# Substitutions in a nanobody against a Fido domain-containing protein

The target is a Fido domain-containing protein from Bacillales.

Target sequence: MIVGLTANDIRLIHDIMLETYGGIPGIKDPGMLDYIAEKPFYGPFGLKGEAFPGLFLKAAIYMESIATLHCFNDAHKRTSIGCAEMFLNFNGYELDMHEGELFDLAIEIATKEKDIHQIAEWIEQHAVQIKDDK

Starting nanobody, numbered sequentially along the chain: EVQLVESGGGLVQPGGSLRLSCAASGRTVDDLDIGWFRQAPGQEREFVALIYAGSISTDYSDSAKGRFTISRDNAKNTVYLQMNSLKPEDTGVYFCAALDPSEPYYEYWGQGTQVTVSS

Predicted structure:
């Protein structure tokens, strides 16, 4: 069972990114935030069920949607990164990569250099399962 | 508000090709989720293809995969459906639909264009 983000989760991460890196606060489009939160599970036009099957495709949808739809006044790339990481953490995964690699991916998304499947493949290649240590 | 006008439908032989156009006004097509749907008489409208707002990402029904391509031309504010290898079962009225991610409860629909595939 895959645990999704709420609009409030996304808003919280955006607040954290502004606090950490600066930027102009505010939600440009509140209705879009609800849409983004639900998209990985339902898709547009009621294309529900298996629209985006699997954990890594859903993570990619969160990242792409936040990076490209501009629901905030600022911090879209960083928020997209944080949301992908939180979503994976909720589902038992973390990203294992060098500093800046995830930001480079967010830039490629914003410049339309990768589609959703390429994004999901990249995430899967860099995801590691969080181990349940004693 | 968003208005959509489809064109490019017609009569074509099996194995042929058609290119449908969905010209939008009121909003930039890059800001919208835009899809193609089709409906044969007495049947429910079915999904064909989708291109996502602000993205190069697309989605296709099983029947469209490998034969149809959706694309966007921002300069002309138009979304296209290139249909190749057409079959009689592709016959129907093809509708363009748009959804603004900021107002996802409102769907905008065109009037449709007839596609007929027969010998």

All structures and binding changes described here are computational predictions, not measurements.

## 1. D33Q

Predicted binding is far weaker with D33Q than for the starting design, which remains the current lead. Binder Asp33 in CDR1 hydrogen-bonds to target Tyr35 and rests against target Pro44. Glutamine can also form hydrogen bonds, yet yields no reliable complex, suggesting that the negative charge matters.

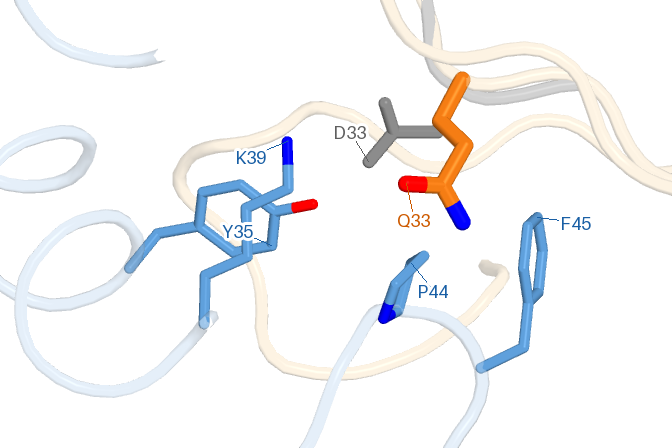
D33Q overlaid on the earlier pose, with the old side chain gray, the new one orange and target Tyr35, Lys39 and Pro44 blue. These views use one predicted model apiece and draw its polar contacts as dashes; the text goes by what most predictions agree on, which may be fewer bonds.

## 2. D33L + G54Q

The D33L + G54Q candidate is predicted to bind far worse. Leucine cannot keep the hydrogen bond to target Tyr35, while glutamine adds bulk where CDR2 Gly54 grazes target Thr68 and Lys112. The binder's placement becomes uncertain, and the two effects cannot be separated here.

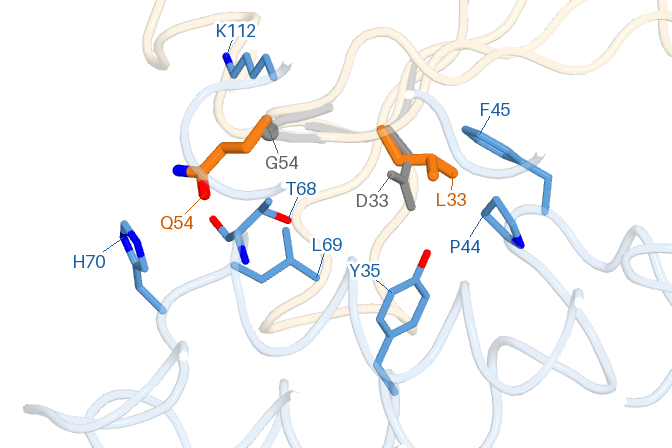
D33L + G54Q overlaid on the earlier pose near target Tyr35, Pro44, Thr68 and Lys112.

## 3. G54Q + P101Q

With G54Q + P101Q, predicted binding is essentially unchanged, and the current lead stays. Binder Gln54 gains contact with target Leu69. In CDR3, Gln101 keeps proline's contacts with target Met32 and Leu69 but loses Tyr35. Gain and loss may cancel, or both may be minor.

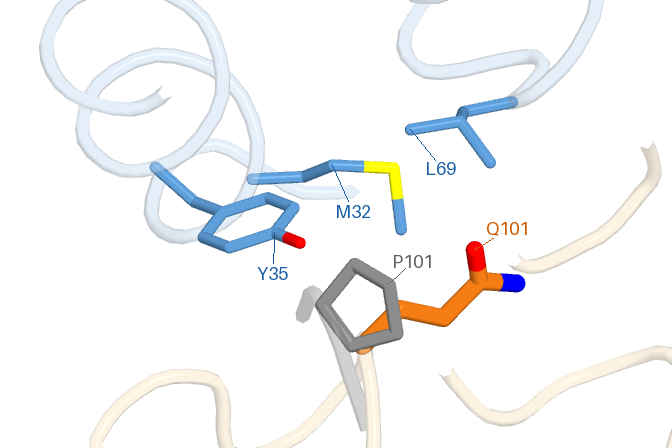
P101Q beside target Met32, Tyr35 and Leu69.

## 4. L50D

L50D is computed to be strongly unfavorable. CDR2 Leu50 lies against target Pro44 and Phe45, whereas the aspartate variant has no dependable docking. Burying a carboxylate against these nonpolar rings probably strips away its water without providing a polar partner.

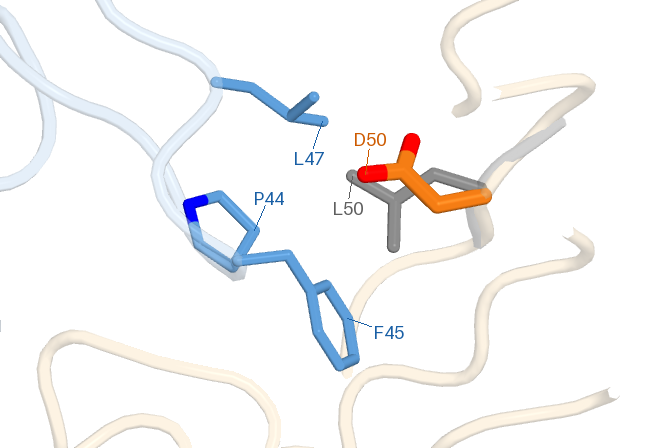
L50D overlaid on the earlier pose near target Pro44, Phe45 and Leu47.

## 5. G54H + S55D

By the model, G54H + S55D is less likely to bind. CDR2 Ser55 hydrogen-bonds to target Glu64, so aspartate may replace attraction with repulsion, while histidine may crowd the neighboring position. No trustworthy complex emerges to distinguish these explanations.

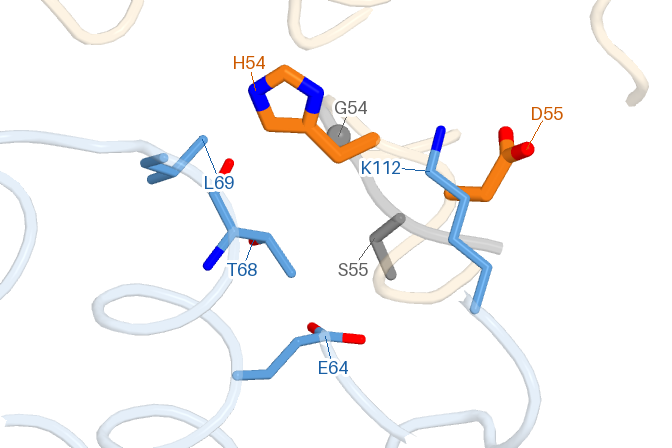
G54H + S55D overlaid on the earlier pose near target Glu64, Thr68 and Leu69.

## 6. D33E

Predicted binding is stronger with D33E, which becomes the current lead. Binder Glu33 retains the hydrogen bond to target Tyr35 and the contact with Pro44, and adds packing against Tyr35 and a salt bridge to target Lys39. The extra methylene apparently brings the same charge within reach of the lysine.

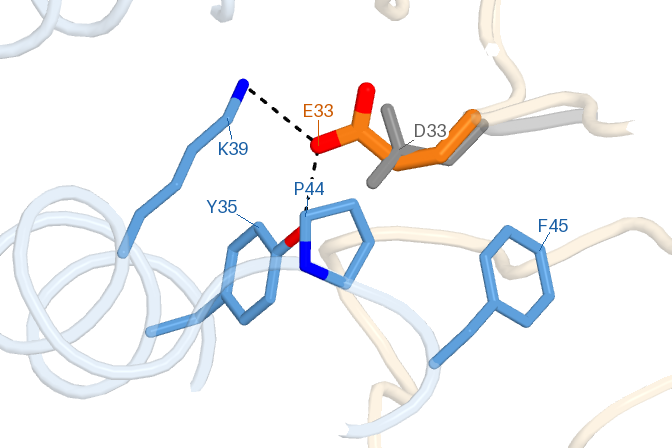
D33E beside target Tyr35, Lys39 and Pro44.

## 7. D30N + G54R

D30N + G54R is predicted to bind far worse than the current lead. The salt bridge from CDR1 Asp30 to target Lys112 disappears, and neither new residue holds a stable contact. The binder shifts: its Glu33 and Tyr52 leave target Pro44, and its Ile56 leaves target Lys114. Removing an acid and adding a base near these lysines may jointly cause the displacement.

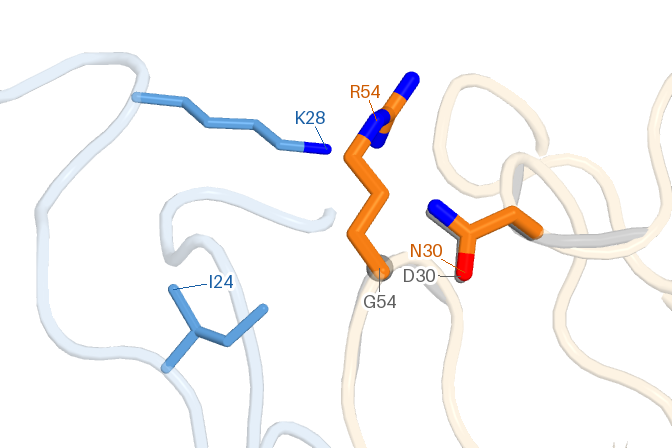
D30N + G54R near target Ile24 and Lys28, with the old binder overlaid on the new pose.

## 8. E33L

E33L makes predicted binding much weaker. Leucine offers packing surface but can replace neither the hydrogen bond to target Tyr35 nor the salt bridge to target Lys39. The lack of a reliable complex suggests that nonpolar contact alone is insufficient here.

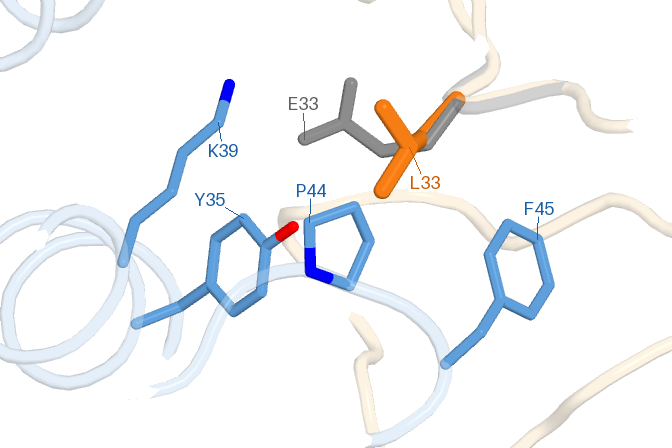
E33L overlaid on the earlier pose near target Tyr35, Lys39 and Pro44.

## 9. S102R + Y106R

The CDR3 pair S102R + Y106R is computed to be favorable, and both substitutions join D33E in the current lead. Binder Ser102 only brushes target Asp29 and Met32, while the longer arginine packs against both, possibly helped by the aspartate's opposite charge. Elsewhere, binder Asp59 gains a hydrogen bond to target His117. Binder position 106 has no persistent contact before or after, although an indirect contribution cannot be excluded.

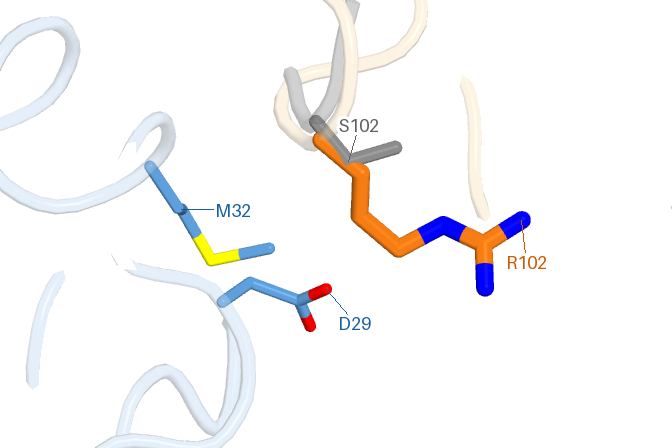
S102R beside target Asp29 and Met32.

## 10. Y52R + G54H

Predicted binding is weaker for Y52R + G54H. CDR2 Tyr52 sits among target Lys39, Pro44, Phe52 and Ile116. Arginine keeps only the packing with target Phe52 and places a positive charge near Lys39. These costs may outweigh the new contacts from binder His54 to target Thr68 and Leu69, and the separation of binder Arg72 from the like-charged target Lys112.

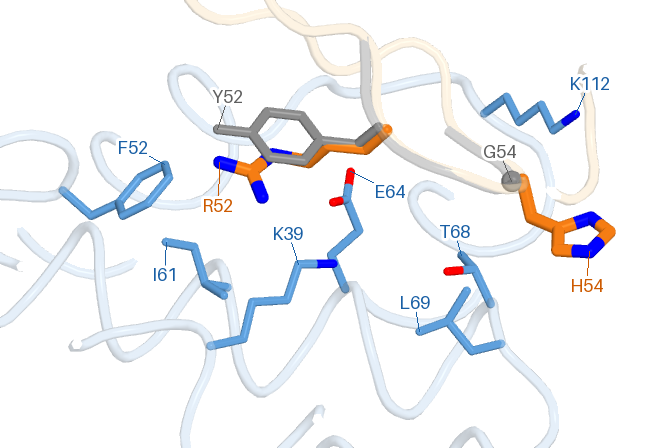
Y52R + G54H beside target Lys39, Phe52, Thr68 and Leu69.

## 11. S57E + R102Y

The model rates S57E + R102Y much less likely to bind. CDR2 Ser57 hydrogen-bonds to target Glu64 and the backbone of target Ile116, a setting where a larger, acidic residue probably fits poorly. Tyrosine also removes the positive charge beside target Asp29. The docking is uncertain, and neither substitution can be singled out.

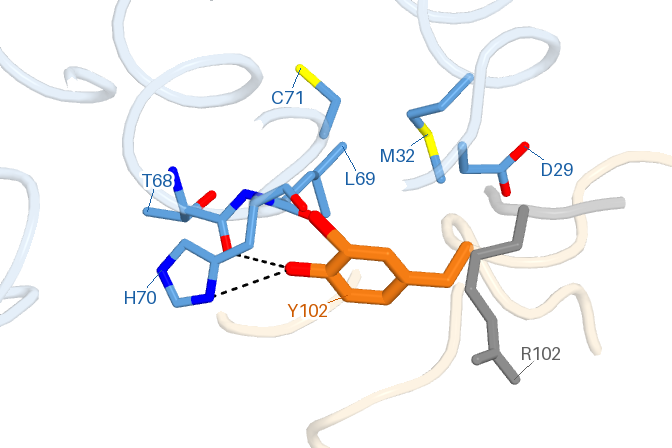
R102Y with target Asp29, Met32 and Leu69.

## 12. E33R + S55A

E33R + S55A is computed to be highly unfavorable. Arginine reverses the charge facing target Lys39, and alanine removes the hydroxyl that bonds to target Glu64. Either change could explain why no convincing complex is found.

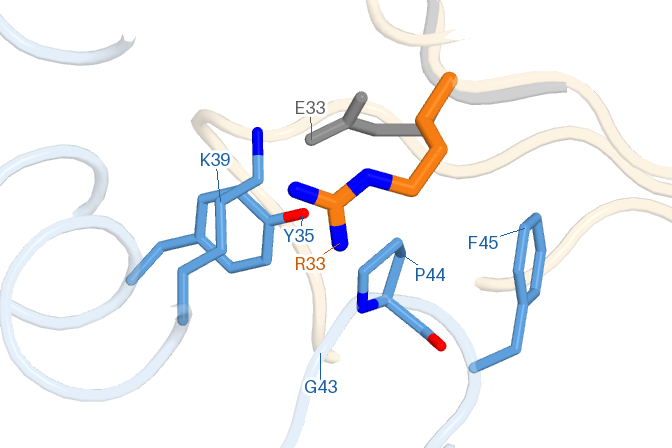
E33R overlaid on the earlier pose near target Tyr35, Lys39 and Pro44.

## 13. Y52F + A97P

Y52F + A97P is predicted to bind better, and both substitutions enter the current lead. Binder Phe52 keeps contact with target Lys39, Phe52 and Ile116 but not Pro44. CDR3 Pro97 meets target Phe45, as alanine does.

Elsewhere, binder Phe37 reaches target Leu47, and the backbone of binder Thr58 hydrogen-bonds to target His117. Binder Asp59 exchanges its bond to that histidine for packing against target Phe52. Removing a hydroxyl and stiffening the base of CDR3 may together improve the fit, but their separate contributions are unknown.

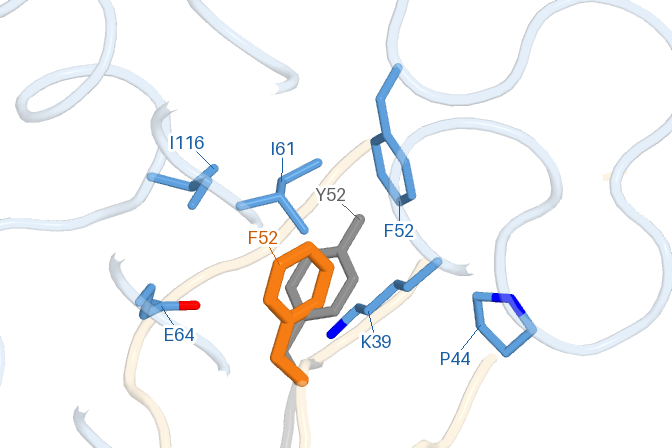
Y52F beside target Lys39, Pro44, Phe52 and Ile116.

## 14. E33I + P104V

Predicted binding is far weaker with E33I + P104V. Isoleucine cannot form glutamate's polar bonds to target Tyr35 and Lys39, and valine replaces a rigid CDR3 proline that rests on the same tyrosine. The binder has no reliable placement. This resembles E33L, although P104V may also contribute.

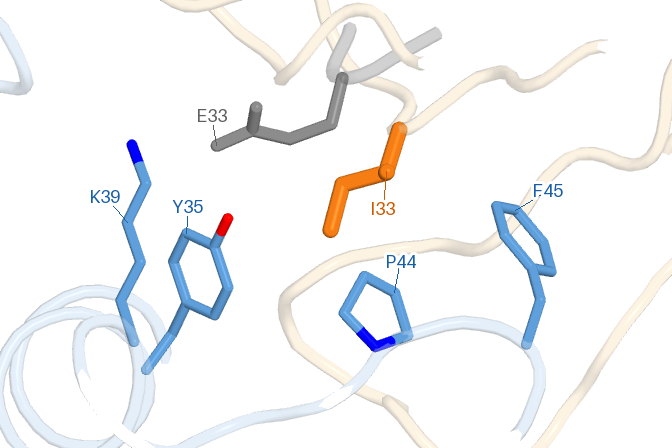
E33I with target Tyr35, Lys39 and Pro44.

## 15. E33D + P101F

The E33D + P101F candidate is predicted to bind much worse. Binder Asp33 keeps the hydrogen bond to target Tyr35 but loses its packing and the salt bridge to target Lys39. Binder Phe101 retains proline's partners, yet neighboring Arg102 loses target Asp29 and Met32. Both the shorter acid and a loop disturbed by the bulky ring plausibly contribute.

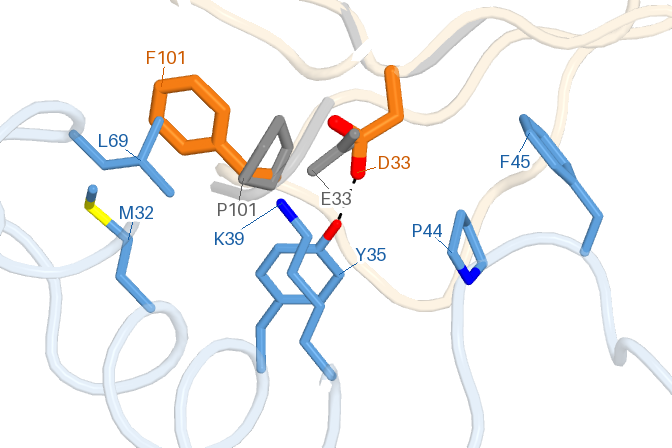
E33D + P101F beside target Met32, Tyr35, Lys39 and Leu69.

## 16. F52Y + L99Y

F52Y + L99Y is computed to be strongly unfavorable. Binder Tyr52 loses contact with target Ile116. CDR3 Tyr99 still meets target Tyr35, Pro44 and Phe45, but binder Pro104 parts from Tyr35. Earlier leads accommodate Tyr52, so crowding at position 99 may account for part of the loss, though it is not tested alone.

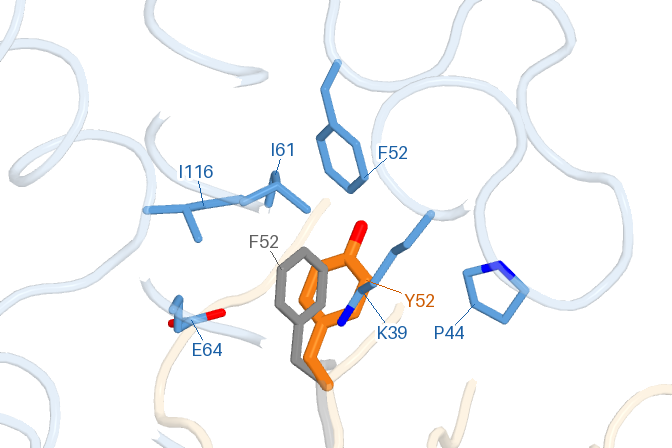
F52Y beside target Lys39, Phe52 and Ile116.

## 17. P97R + P101N

By the model, P97R + P101N is far less likely to bind. Arginine introduces a long, charged side chain beside target Phe45, and asparagine puts a polar group by target Met32, Tyr35 and Leu69. No dependable complex results, perhaps because CDR3 loses both nonpolar packing and rigidity.

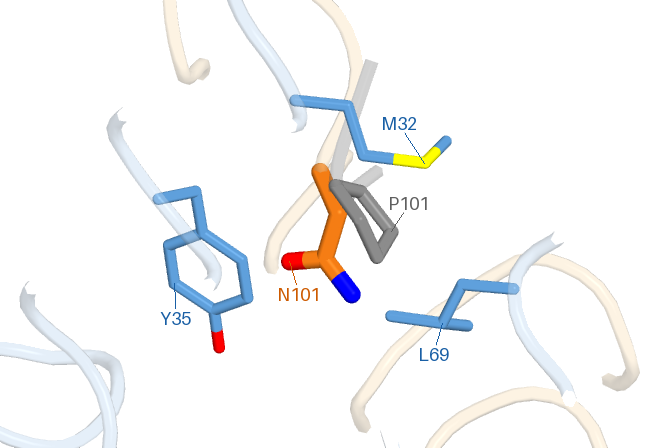
P101N overlaid on the earlier pose near target Met32, Tyr35 and Leu69.

## Final design and target preferences

Candidate 13 is the best overall. It carries D33E + Y52F + A97P + S102R + Y106R and is predicted to bind far better than the starting design, with a confidently modelled interface.

Final sequence: EVQLVESGGGLVQPGGSLRLSCAASGRTVDDLEIGWFRQAPGQEREFVALIFAGSISTDYSDSAKGRFTISRDNAKNTVYLQMNSLKPEDTGVYFCPALDPREPYREYWGQGTQVTVSS

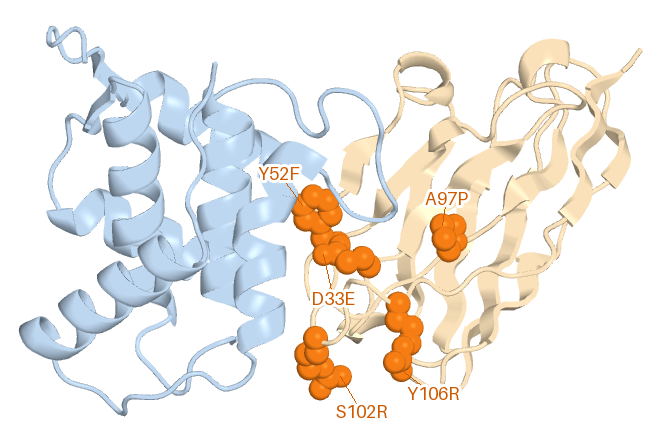
The final complex, with the target pale blue, the binder pale orange and side chains that differ from the start as orange spheres.

The predictions most clearly favor an acid at binder position 33, preferably glutamate, which reaches both target Tyr35 and Lys39. They also favor nonpolar cover for target Pro44, Phe45 and Leu47, supplied by binder Phe37, Phe47, Leu50, Pro97 and Leu99.

In CDR2, the preferred pattern is an aromatic ring at 52 and small hydrogen-bond donors at 55 and 57 facing target Glu64. In CDR3, it is prolines at 101 and 104 against target Tyr35, with glutamine apparently tolerated at 101, and arginine at 102 beside target Asp29 and Met32. These preferences rest on paired substitutions and are less certain.

The predictions argue against losing the acid at binder position 33 or introducing one at 50. More tentatively, they disfavor acids facing target Glu64, positive charges near target Lys39, Phe45 or Lys112, and bulky aromatic rings at binder positions 99 and 101.